# Designing an antibody against the copper chaperone CopZ

How can an antibody grip a surface that is mostly polar? This site on CopZ, a copper chaperone from Clostridia, spreads histidines, asparagines and acidic side chains across helices and loops. Such groups interact readily with water, so a binder must replace the partners it displaces while also fitting their shape.

Target sequence: MEKKLLIEGMSCNHCVNHVRTALTEDIKGVEVREVSLDGKYAIVNMDDSVKEEELKALIEDLGFQLIAIQ

Starting antibody Fv: VH: QVQLQQSGAELVRPGTSVKISCKASGYKFTYGHIGWVKQRPGHGLEWIGDILVAKGSTNYNEKFKGKATLTADTSSSTAYMQLSSLTSEDSAVYFCATEAWGNTYWGQGTTLTVSS VL: DIQMTQSSSSFSVSLGDRTTITCKASEDIYSSVAWFQQKPGNAPRLLISGASTLATGVPSRFSGSGSGKDYTLSITSLQTEDVATYYCQQQRGDVYTFGGGTKLEIK

Predicted complex (target, then binder):
């Protein structure tokens, strides 16, 4: 299931890579399709077992804010 | 707290190589990158390149391609920069840096002196 | 690579005054800019990220602004501890780059 994570606080090119790496490494059932600095989002494919609160916690641990999941 | 601890000062001969280490603590090393910066005495800061430590993928400033080689060891949370074919132009302070917790953290710097 | 130009290499400023340091990028960088302070013998210190976000522990007399190619660091009510060299850095490209630095000195 494809989801769009709206993220605030990514102001650098490496911020994109940190988000991509954290989502890829630390949440089972998530596959990252794209992380966009300009668009302020990440596009993922995720299993039904993935919890939204887990995504929020991970994004906030990186120093960013998860605004919405679409 | 985030800390980057660099290896000590080096005094070396021209034409040799040197390897500087940067040991990280206080954040998830595998999420991030380590960037490397050169500063010659009385000069500004120059970005050398960076390494995404989980995959080992690198981006180099074109000026430093062939001069610098960046590696990382995730098991020891340590990044390395090797400088090859040293000349007096390589005499500088070298910093490692990373971004974590919405901030930029720097190592203390490693002074390299290339002297014949 | 994206080039960053700081128009002045040094300023002499009076204590208590306001000063600004400007930085111009060779292309739009969409506020992907940081400002660093460096005192002799020390590593740089982050002041501002994302053009305008004040880093933790940095006094509020520091502020940042700008958009597109043009960015500004402002210091109000200059203190003796603000004597340092200031660098902008673009963080937009795959390879980051610094401006040439601006040294603040006391008149």
């Amino acid at each position: 299931m494809e989801k769009k994570l709206l993220i605030e606080g990514m102001s650098c090119n490496h911020c994109v890579n940190h988000v991509r790496t954290a989502l890829t490494e630390d949440i089972k059932g998530v596959e990252v399709r794209e992380v966009s600095l300009d668009g302020k989002y990440a596009i993922v494919n995720m299993d039904d077992s993935v919890k939204e609160e887990e995504l929020k916690a991970l994004i906030e641990d990186l120093g960013f804010q998860l605004i919405a999941i679409q | 707290q985030v800390q980057l601890q660099q290896s000590g000062a080096e005094l070396v001969r021209p034409g040799t190589s040197v390897k500087i280490s940067c040991k990280a603590s206080g954040y998830k090393f595998t999420y991030g990158h380590i960037g490397w910066v050169k500063q010659r005495p009385g000069h500004g800061l120059e970005w050398i390149g960076d390494i995404l430590v989980a995959k080992g993928s690198t981006n180099y400033n074109e000026k430093f391609k062939g001069k610098a080689t960046l590696t990382a060891d995730t098991s020891s949370s340590t990044a390395y920069m090797q400088l090859s074919s040293l000349t007096s132009e390589d005499s500088a302070v070298y910093f490692c840096a990373t971004e974590a917790w919405g901030n930029t953290y720097w190592g203390q710097g490693t002074t390299l002196t290339v002297s014949s | 690579d994206i080039q960053m130009t700081q128009s002045s290499s040094s300023f002499s400023v009076s204590l208590g005054d306001r000063t600004t340091i400007t930085c111009k990028a060779s292309e739009d960088i969409y506020s992907s800019v940081a400002w660093f302070q460096q005192k002799p013998g020390n590593a740089p210190r982050l002041l501002i990220s994302g053009a305008s976000t004040l880093a933790t522990g940095v006094p509020s007399r520091f502020s940042g602004s700008g958009s597109g190619k043009d960015y500004t660091l402002s210091i109000t009510s200059l203190q003796t501890e603000d004597v340092a060299t200031y660098y902008c850095q673009q963080q937009r490209g795959d390879v980051y780059t610094f401006g040439g630095g601006t040294k603040l000195e006391i008149k």

Every structure and binding outcome here is computed, not measured. Binder residues carry the label VH or VL, and unlabelled residues belong to the target. Numbering runs sequentially along each chain, without an antibody numbering scheme. Each variant is built on and compared with the baseline, the best design so far.

## VL R92H

Problem: VL R92, in CDR-L3, forms a salt bridge with target D38. Does histidine make the binder less effective?

Solution: No, predicted binding is about equal, and the baseline stays. The histidine hydrogen-bonds to D38, and VL Y30 now packs against it, which may compensate for the lost bridge.

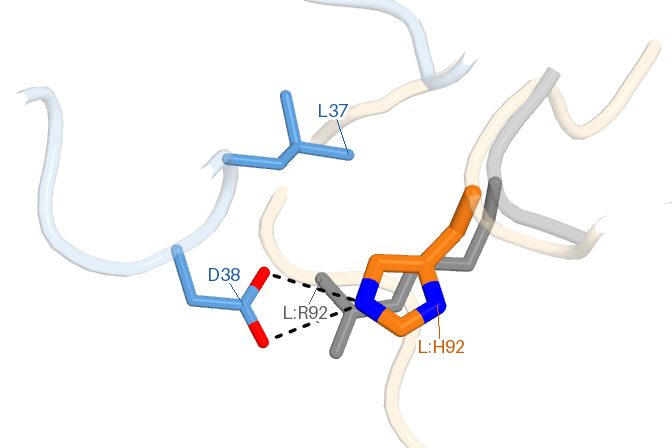
VL R92H near target L37 and D38, with the old side chain gray, the new one orange and target residues blue. Here and below, any dashes link polar atoms that lie close in one sampled model; the text goes by what most predictions agree on, which may be fewer bonds.

## VL Y96T

Problem: VL Y96, in CDR-L3, packs against target H14 and hydrogen-bonds to its backbone. Is threonine an improvement?

Solution: No, it is a predicted regression and is dropped. Threonine only grazes H14 and is probably too short to replace either interaction.

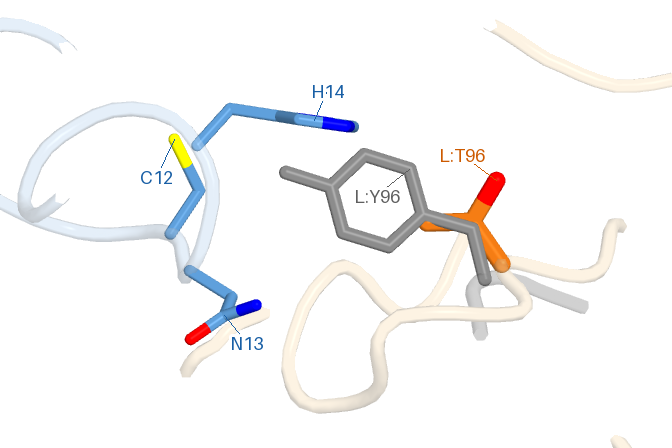
VL Y96T beside target C12, N13 and H14.

## VL S32D

Problem: VL S32, in CDR-L1, hydrogen-bonds to the backbone of target S11. Is aspartate harmful or helpful?

Solution: Very harmful, by prediction, and it is discarded. No reliable bound structure emerges, so any explanation is tentative: a carboxylate may be poorly tolerated where a small, neutral hydroxyl meets the backbone.

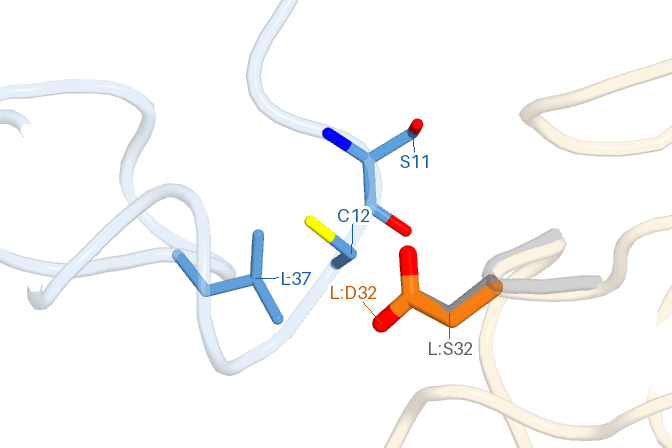
VL S32D laid onto the baseline's pose, with target S11, C12 and L37.

## VH L52F

Problem: VH L52, in CDR-H2, packs against target H14 and N17. Does phenylalanine make the binder less effective?

Solution: No, it is predicted to be more effective and enters the baseline. The ring packs on N17 alone. Elsewhere, VH H33 reaches N17, VH K28 forms a salt bridge with D26, and VL Y96 gains a hydrogen bond to H14. The benefit may come from the whole interface settling differently.

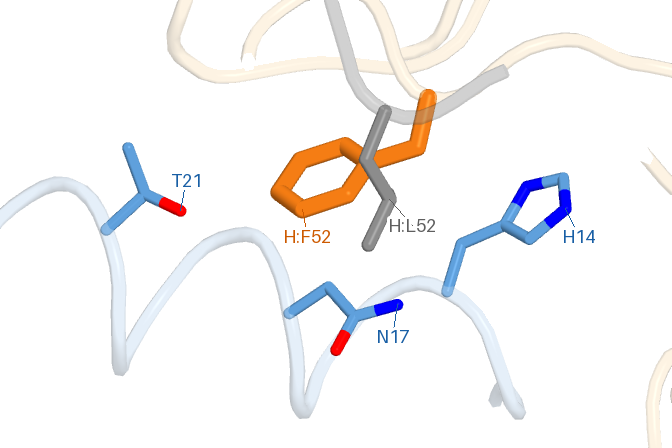
VH L52F with target H14, N17 and T21.

## VL G93F

Problem: VL G93, in CDR-L3, only brushes target N13. Does phenylalanine improve binding?

Solution: No, predicted binding is neither better nor worse, so glycine stays. VL Y96 picks up packing on N13, but the new ring hardly touches it, suggesting that the added bulk finds little to grip.

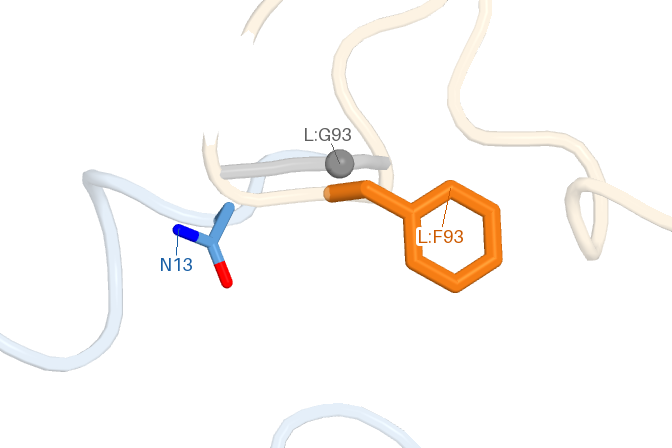
VL G93F near target N13.

## VH H33Y

Problem: VH H33, in CDR-H1, packs on target H14 and N17 and hydrogen-bonds to H18 through both backbone and side chain. Is tyrosine harmful or helpful?

Solution: Helpful in the prediction, and it is carried forward. Tyrosine keeps the packing but trades the bonds to H18 for one to N17, while VL Y96 gains packing on N13. The longer aromatic side chain may be better placed to pair with the N17 amide.

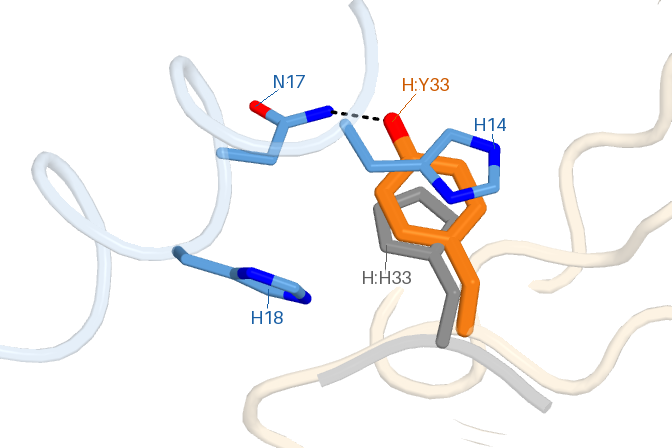
VH H33Y with target H14, N17 and H18.

## VL S32Y

Problem: VL S32 hydrogen-bonds to the target S11 backbone. Does tyrosine make the binder less effective?

Solution: Yes, modelled binding weakens, and serine stays. Tyrosine packs on S11 and L37 and hydrogen-bonds to D38, while VL R92 and VL Y96 add bonds to N13. These gains apparently fail to make up for losing serine's close fit and its bond to S11.

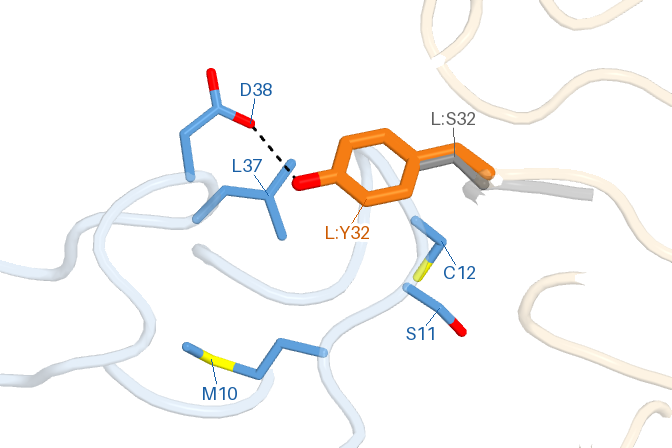
VL S32Y among target M10, S11, C12, L37 and D38.

## VH W101F

Problem: VH W101, in CDR-H3, packs against target D61. Is phenylalanine an improvement?

Solution: No, the prediction is about level, and tryptophan remains. The smaller ring only skims D61, L62 and G63. VH Y31 gains packing on L62 while losing it on E25, and VH G102 forms a backbone hydrogen bond with L62, so gains and losses may cancel.

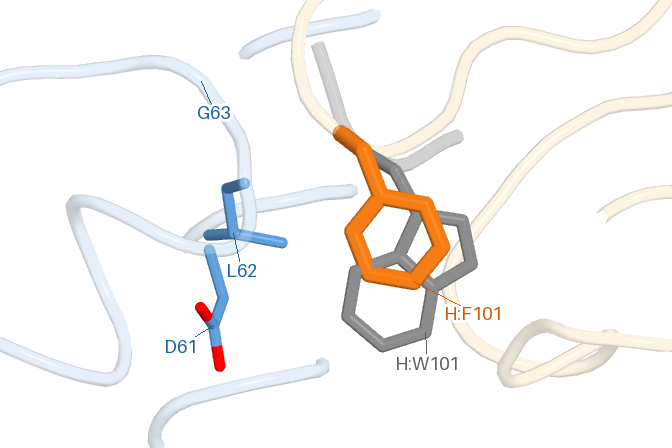
VH W101F near target D61, L62 and G63.

## VH T30H + VL S32T

Problem: VH T30, in CDR-H1, lightly touches target T21, and VL S32 bonds to the S11 backbone. Are histidine and threonine at these respective positions harmful or helpful?

Solution: Together they are predicted to be harmful, and neither is kept. The histidine hydrogen-bonds to E25, while the threonine packs on S11 without serine's bond. That loss fits the earlier results at VL 32, although neither substitution is tested alone.

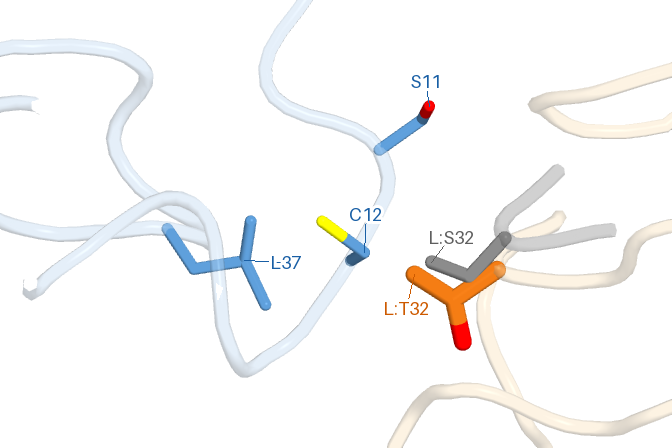
VL S32T beside target S11, C12 and L37.

## VH Y31H + VL Y30R

Problem: VH Y31, in CDR-H1, packs on target T21, A22, E25 and D26 and hydrogen-bonds to D26. VL Y30, in CDR-L1, has no lasting contact. Do histidine and arginine, respectively, make the binder less effective?

Solution: No, predicted binding improves, and both join the baseline. The histidine retains packing on T21 and E25 and the bond to D26. The arginine packs against D38 and forms a salt bridge with it. Both plausibly suit these acidic patches, but their contributions cannot be separated.

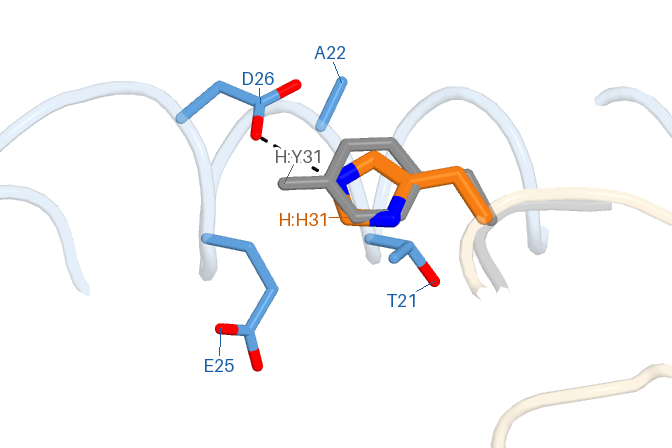
VH Y31H with target T21, A22, E25 and D26.

## VL Y96R

Problem: VL Y96 now packs on target N13 and H14 and hydrogen-bonds to both the backbone and side chain of H14. Is arginine an improvement?

Solution: No, it is a computed regression and is set aside. Arginine hydrogen-bonds to N13 and H14 and packs on H14, but VH D50 and VH E99 lose their bonds to H14. It seems to have the reach while disturbing the surrounding network.

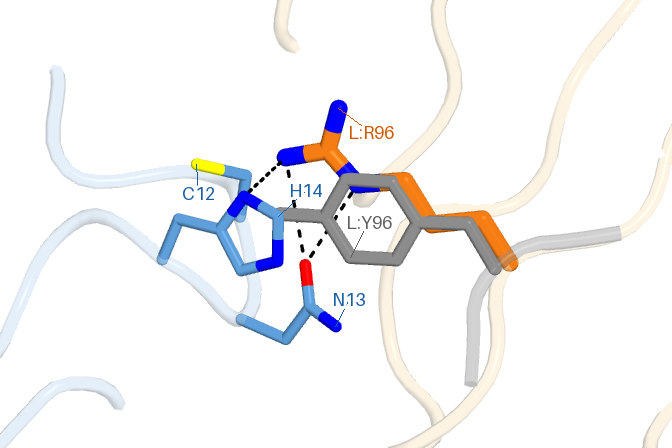
VL Y96R beside target C12, N13 and H14.

## VH F52W

Problem: VH F52 packs against target N17. Is tryptophan harmful or helpful?

Solution: Harmful, as modelled, so phenylalanine stays. Tryptophan also packs on N17, and the contacts do not explain the difference.

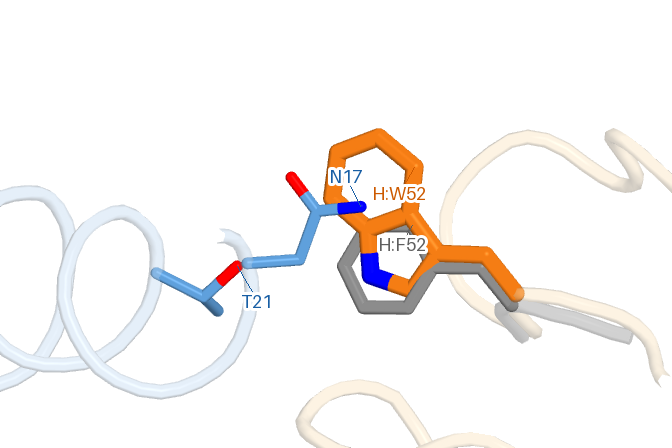
VH F52W near target N17 and T21.

## VH Y33N + VH W101T

Problem: VH Y33 packs on target H14 and N17 and hydrogen-bonds to N17, while VH W101 packs on D61. Do asparagine and threonine, respectively, make the binder less effective?

Solution: Yes, expected binding falls, and the pair is dropped. Asparagine keeps the N17 bond and H14 packing but no longer packs on N17. Threonine gives up D61 and bonds to L62 backbone to backbone. Lost aromatic surface is a likely cause, at either position or both.

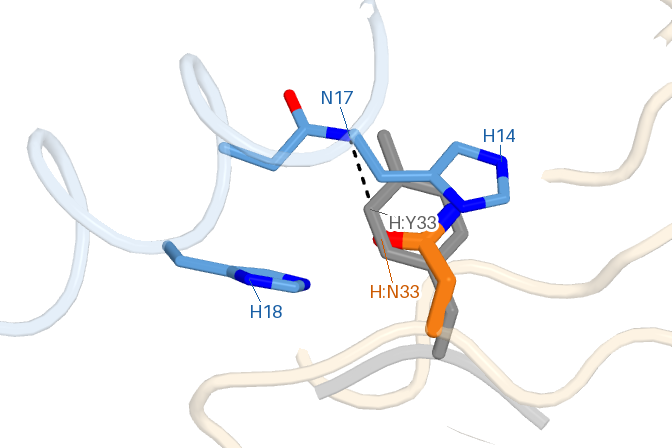
VH Y33N with target H14, N17 and H18.

## VH D50H

Problem: VH D50, in CDR-H2, packs against target H14 and hydrogen-bonds to it. Does histidine improve binding?

Solution: No, the predicted regression is large, and aspartate stays. Histidine makes the same kinds of contact with H14, but VH Y33 loses its hold on N17 and VH H31 its packing on E25. A compact carboxylate probably partners H14 better and leaves its neighbours well positioned.

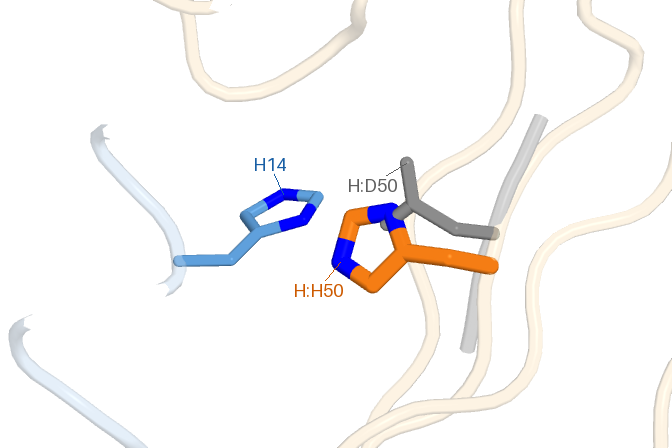
VH D50H beside target H14.

## VL Y96Q

Problem: VL Y96 packs on target N13 and H14 and hydrogen-bonds to H14. Is glutamine harmful or helpful?

Solution: The prediction says harmful, and tyrosine is retained. Glutamine keeps only the H14 packing, and VL G50 loses its backbone bond to S11. A flexible amide apparently cannot position its polar atoms as the rigid ring positions its hydroxyl.

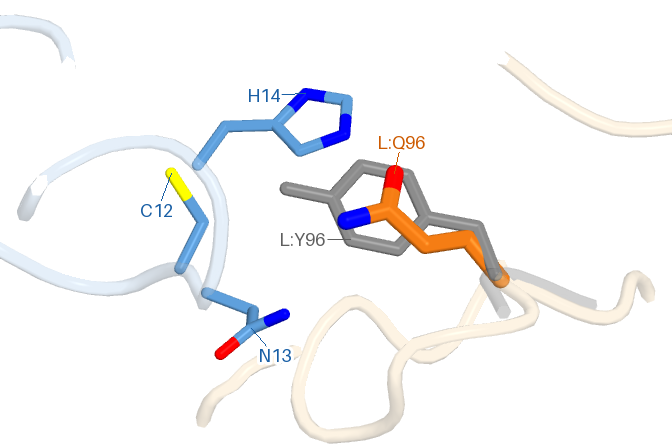
VL Y96Q with target C12, N13 and H14.

## VL R92K + VL Y96N

Problem: VL R92 forms a salt bridge with target D38, and VL Y96 engages N13 and H14. Do lysine and asparagine, respectively, make the binder less effective?

Solution: Yes, predicted binding is far weaker, and both are discarded. Lysine forms no bridge and merely brushes N13, while asparagine scarcely reaches H14. VH D50 also loses packing on H14, and VL G50 its bond to S11. Earlier results make the loss of tyrosine a suspect, but lysine may contribute too.

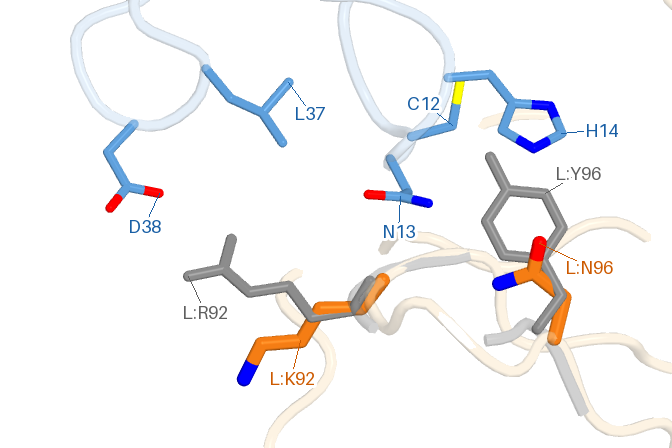
VL R92K + VL Y96N with target C12, N13, H14, L37 and D38.

## VH D50G + VL G93R

Problem: VH D50 packs on and hydrogen-bonds to target H14, while VL G93 grazes N13. Are glycine and arginine, respectively, an improvement?

Solution: No, they give a large predicted regression and are not kept. Glycine makes no lasting contact, and arginine only grazes N13. VH N59 gains a bond to H14, but VH E99 loses its own, and VH Y33 again lets go of N17. The resemblance to VH D50H points toward the missing aspartate, though arginine's effect is not isolated.

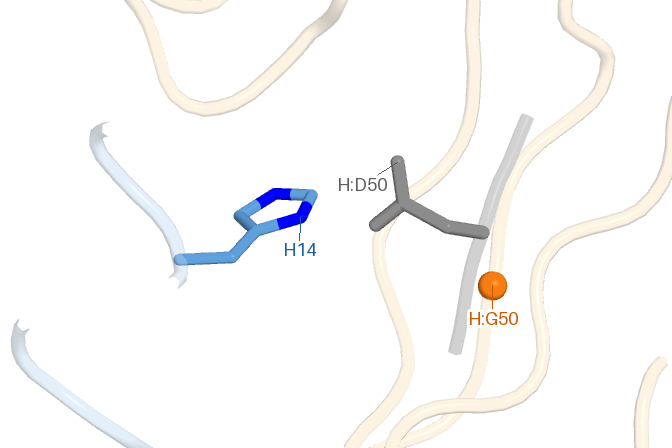
VH D50G near target H14.

## VH H31I

Problem: VH H31 packs on target T21 and E25 and hydrogen-bonds to D26. Is isoleucine harmful or helpful?

Solution: Harmful by computation, so histidine remains. Isoleucine packs only on T21. Its hydrocarbon side chain cannot donate a hydrogen bond to D26, which probably accounts for part of the decline.

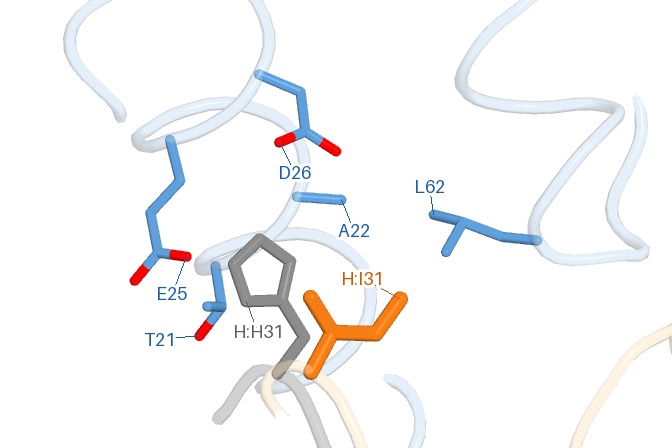
VH H31I with target T21, A22, E25, D26 and L62.

## The final design

The best design overall carries VH Y31H + VH H33Y + VH L52F + VL Y30R. It is predicted to bind far better than the starting antibody, and its interface is modelled with confidence.

Final sequence: VH: QVQLQQSGAELVRPGTSVKISCKASGYKFTHGYIGWVKQRPGHGLEWIGDIFVAKGSTNYNEKFKGKATLTADTSSSTAYMQLSSLTSEDSAVYFCATEAWGNTYWGQGTTLTVSS VL: DIQMTQSSSSFSVSLGDRTTITCKASEDIRSSVAWFQQKPGNAPRLLISGASTLATGVPSRFSGSGSGKDYTLSITSLQTEDVATYYCQQQRGDVYTFGGGTKLEIK

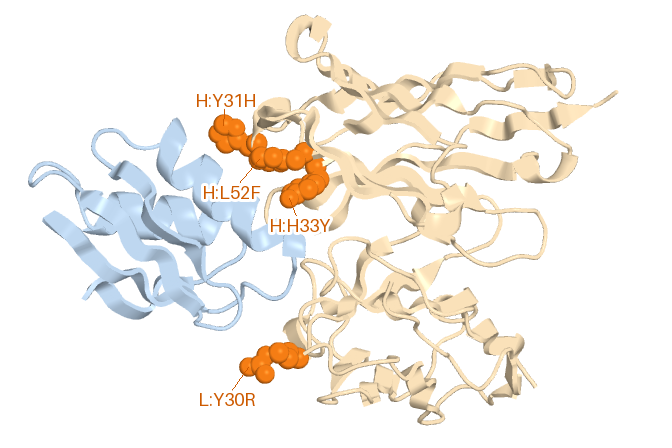
The final complex, with the target pale blue, the binder pale orange and side chains that differ from the start as orange spheres.

## What CopZ wants from a binder

The predictions favor a close polar network around target H14, formed by VH D50, VH E99 and VL Y96. Aspartate at VH 50 and tyrosine at VL 96 outperform every replacement tried. Beside them, target N17 suits aromatic partners: tyrosine at VH 33 for packing and a hydrogen bond, and phenylalanine at VH 52 over either leucine or tryptophan. At the target S11 backbone, the preferred partner is the small, neutral VL S32.

The acidic patches appear to suit hydrogen-bond donors and positive charges, with VH K28 and VH H31 at target D26, and VL R30 and VL R92 at target D38. There is some latitude: histidine at VL 92 and phenylalanine at VL 93 or VH 101 are each roughly neutral where tested.

The predictions argue against charge or bulk at VL 32, a hydrocarbon side chain at VH 31, and disruption of the H14 network. Extra contacts offer no guarantee if they displace a well-placed hydrogen bond.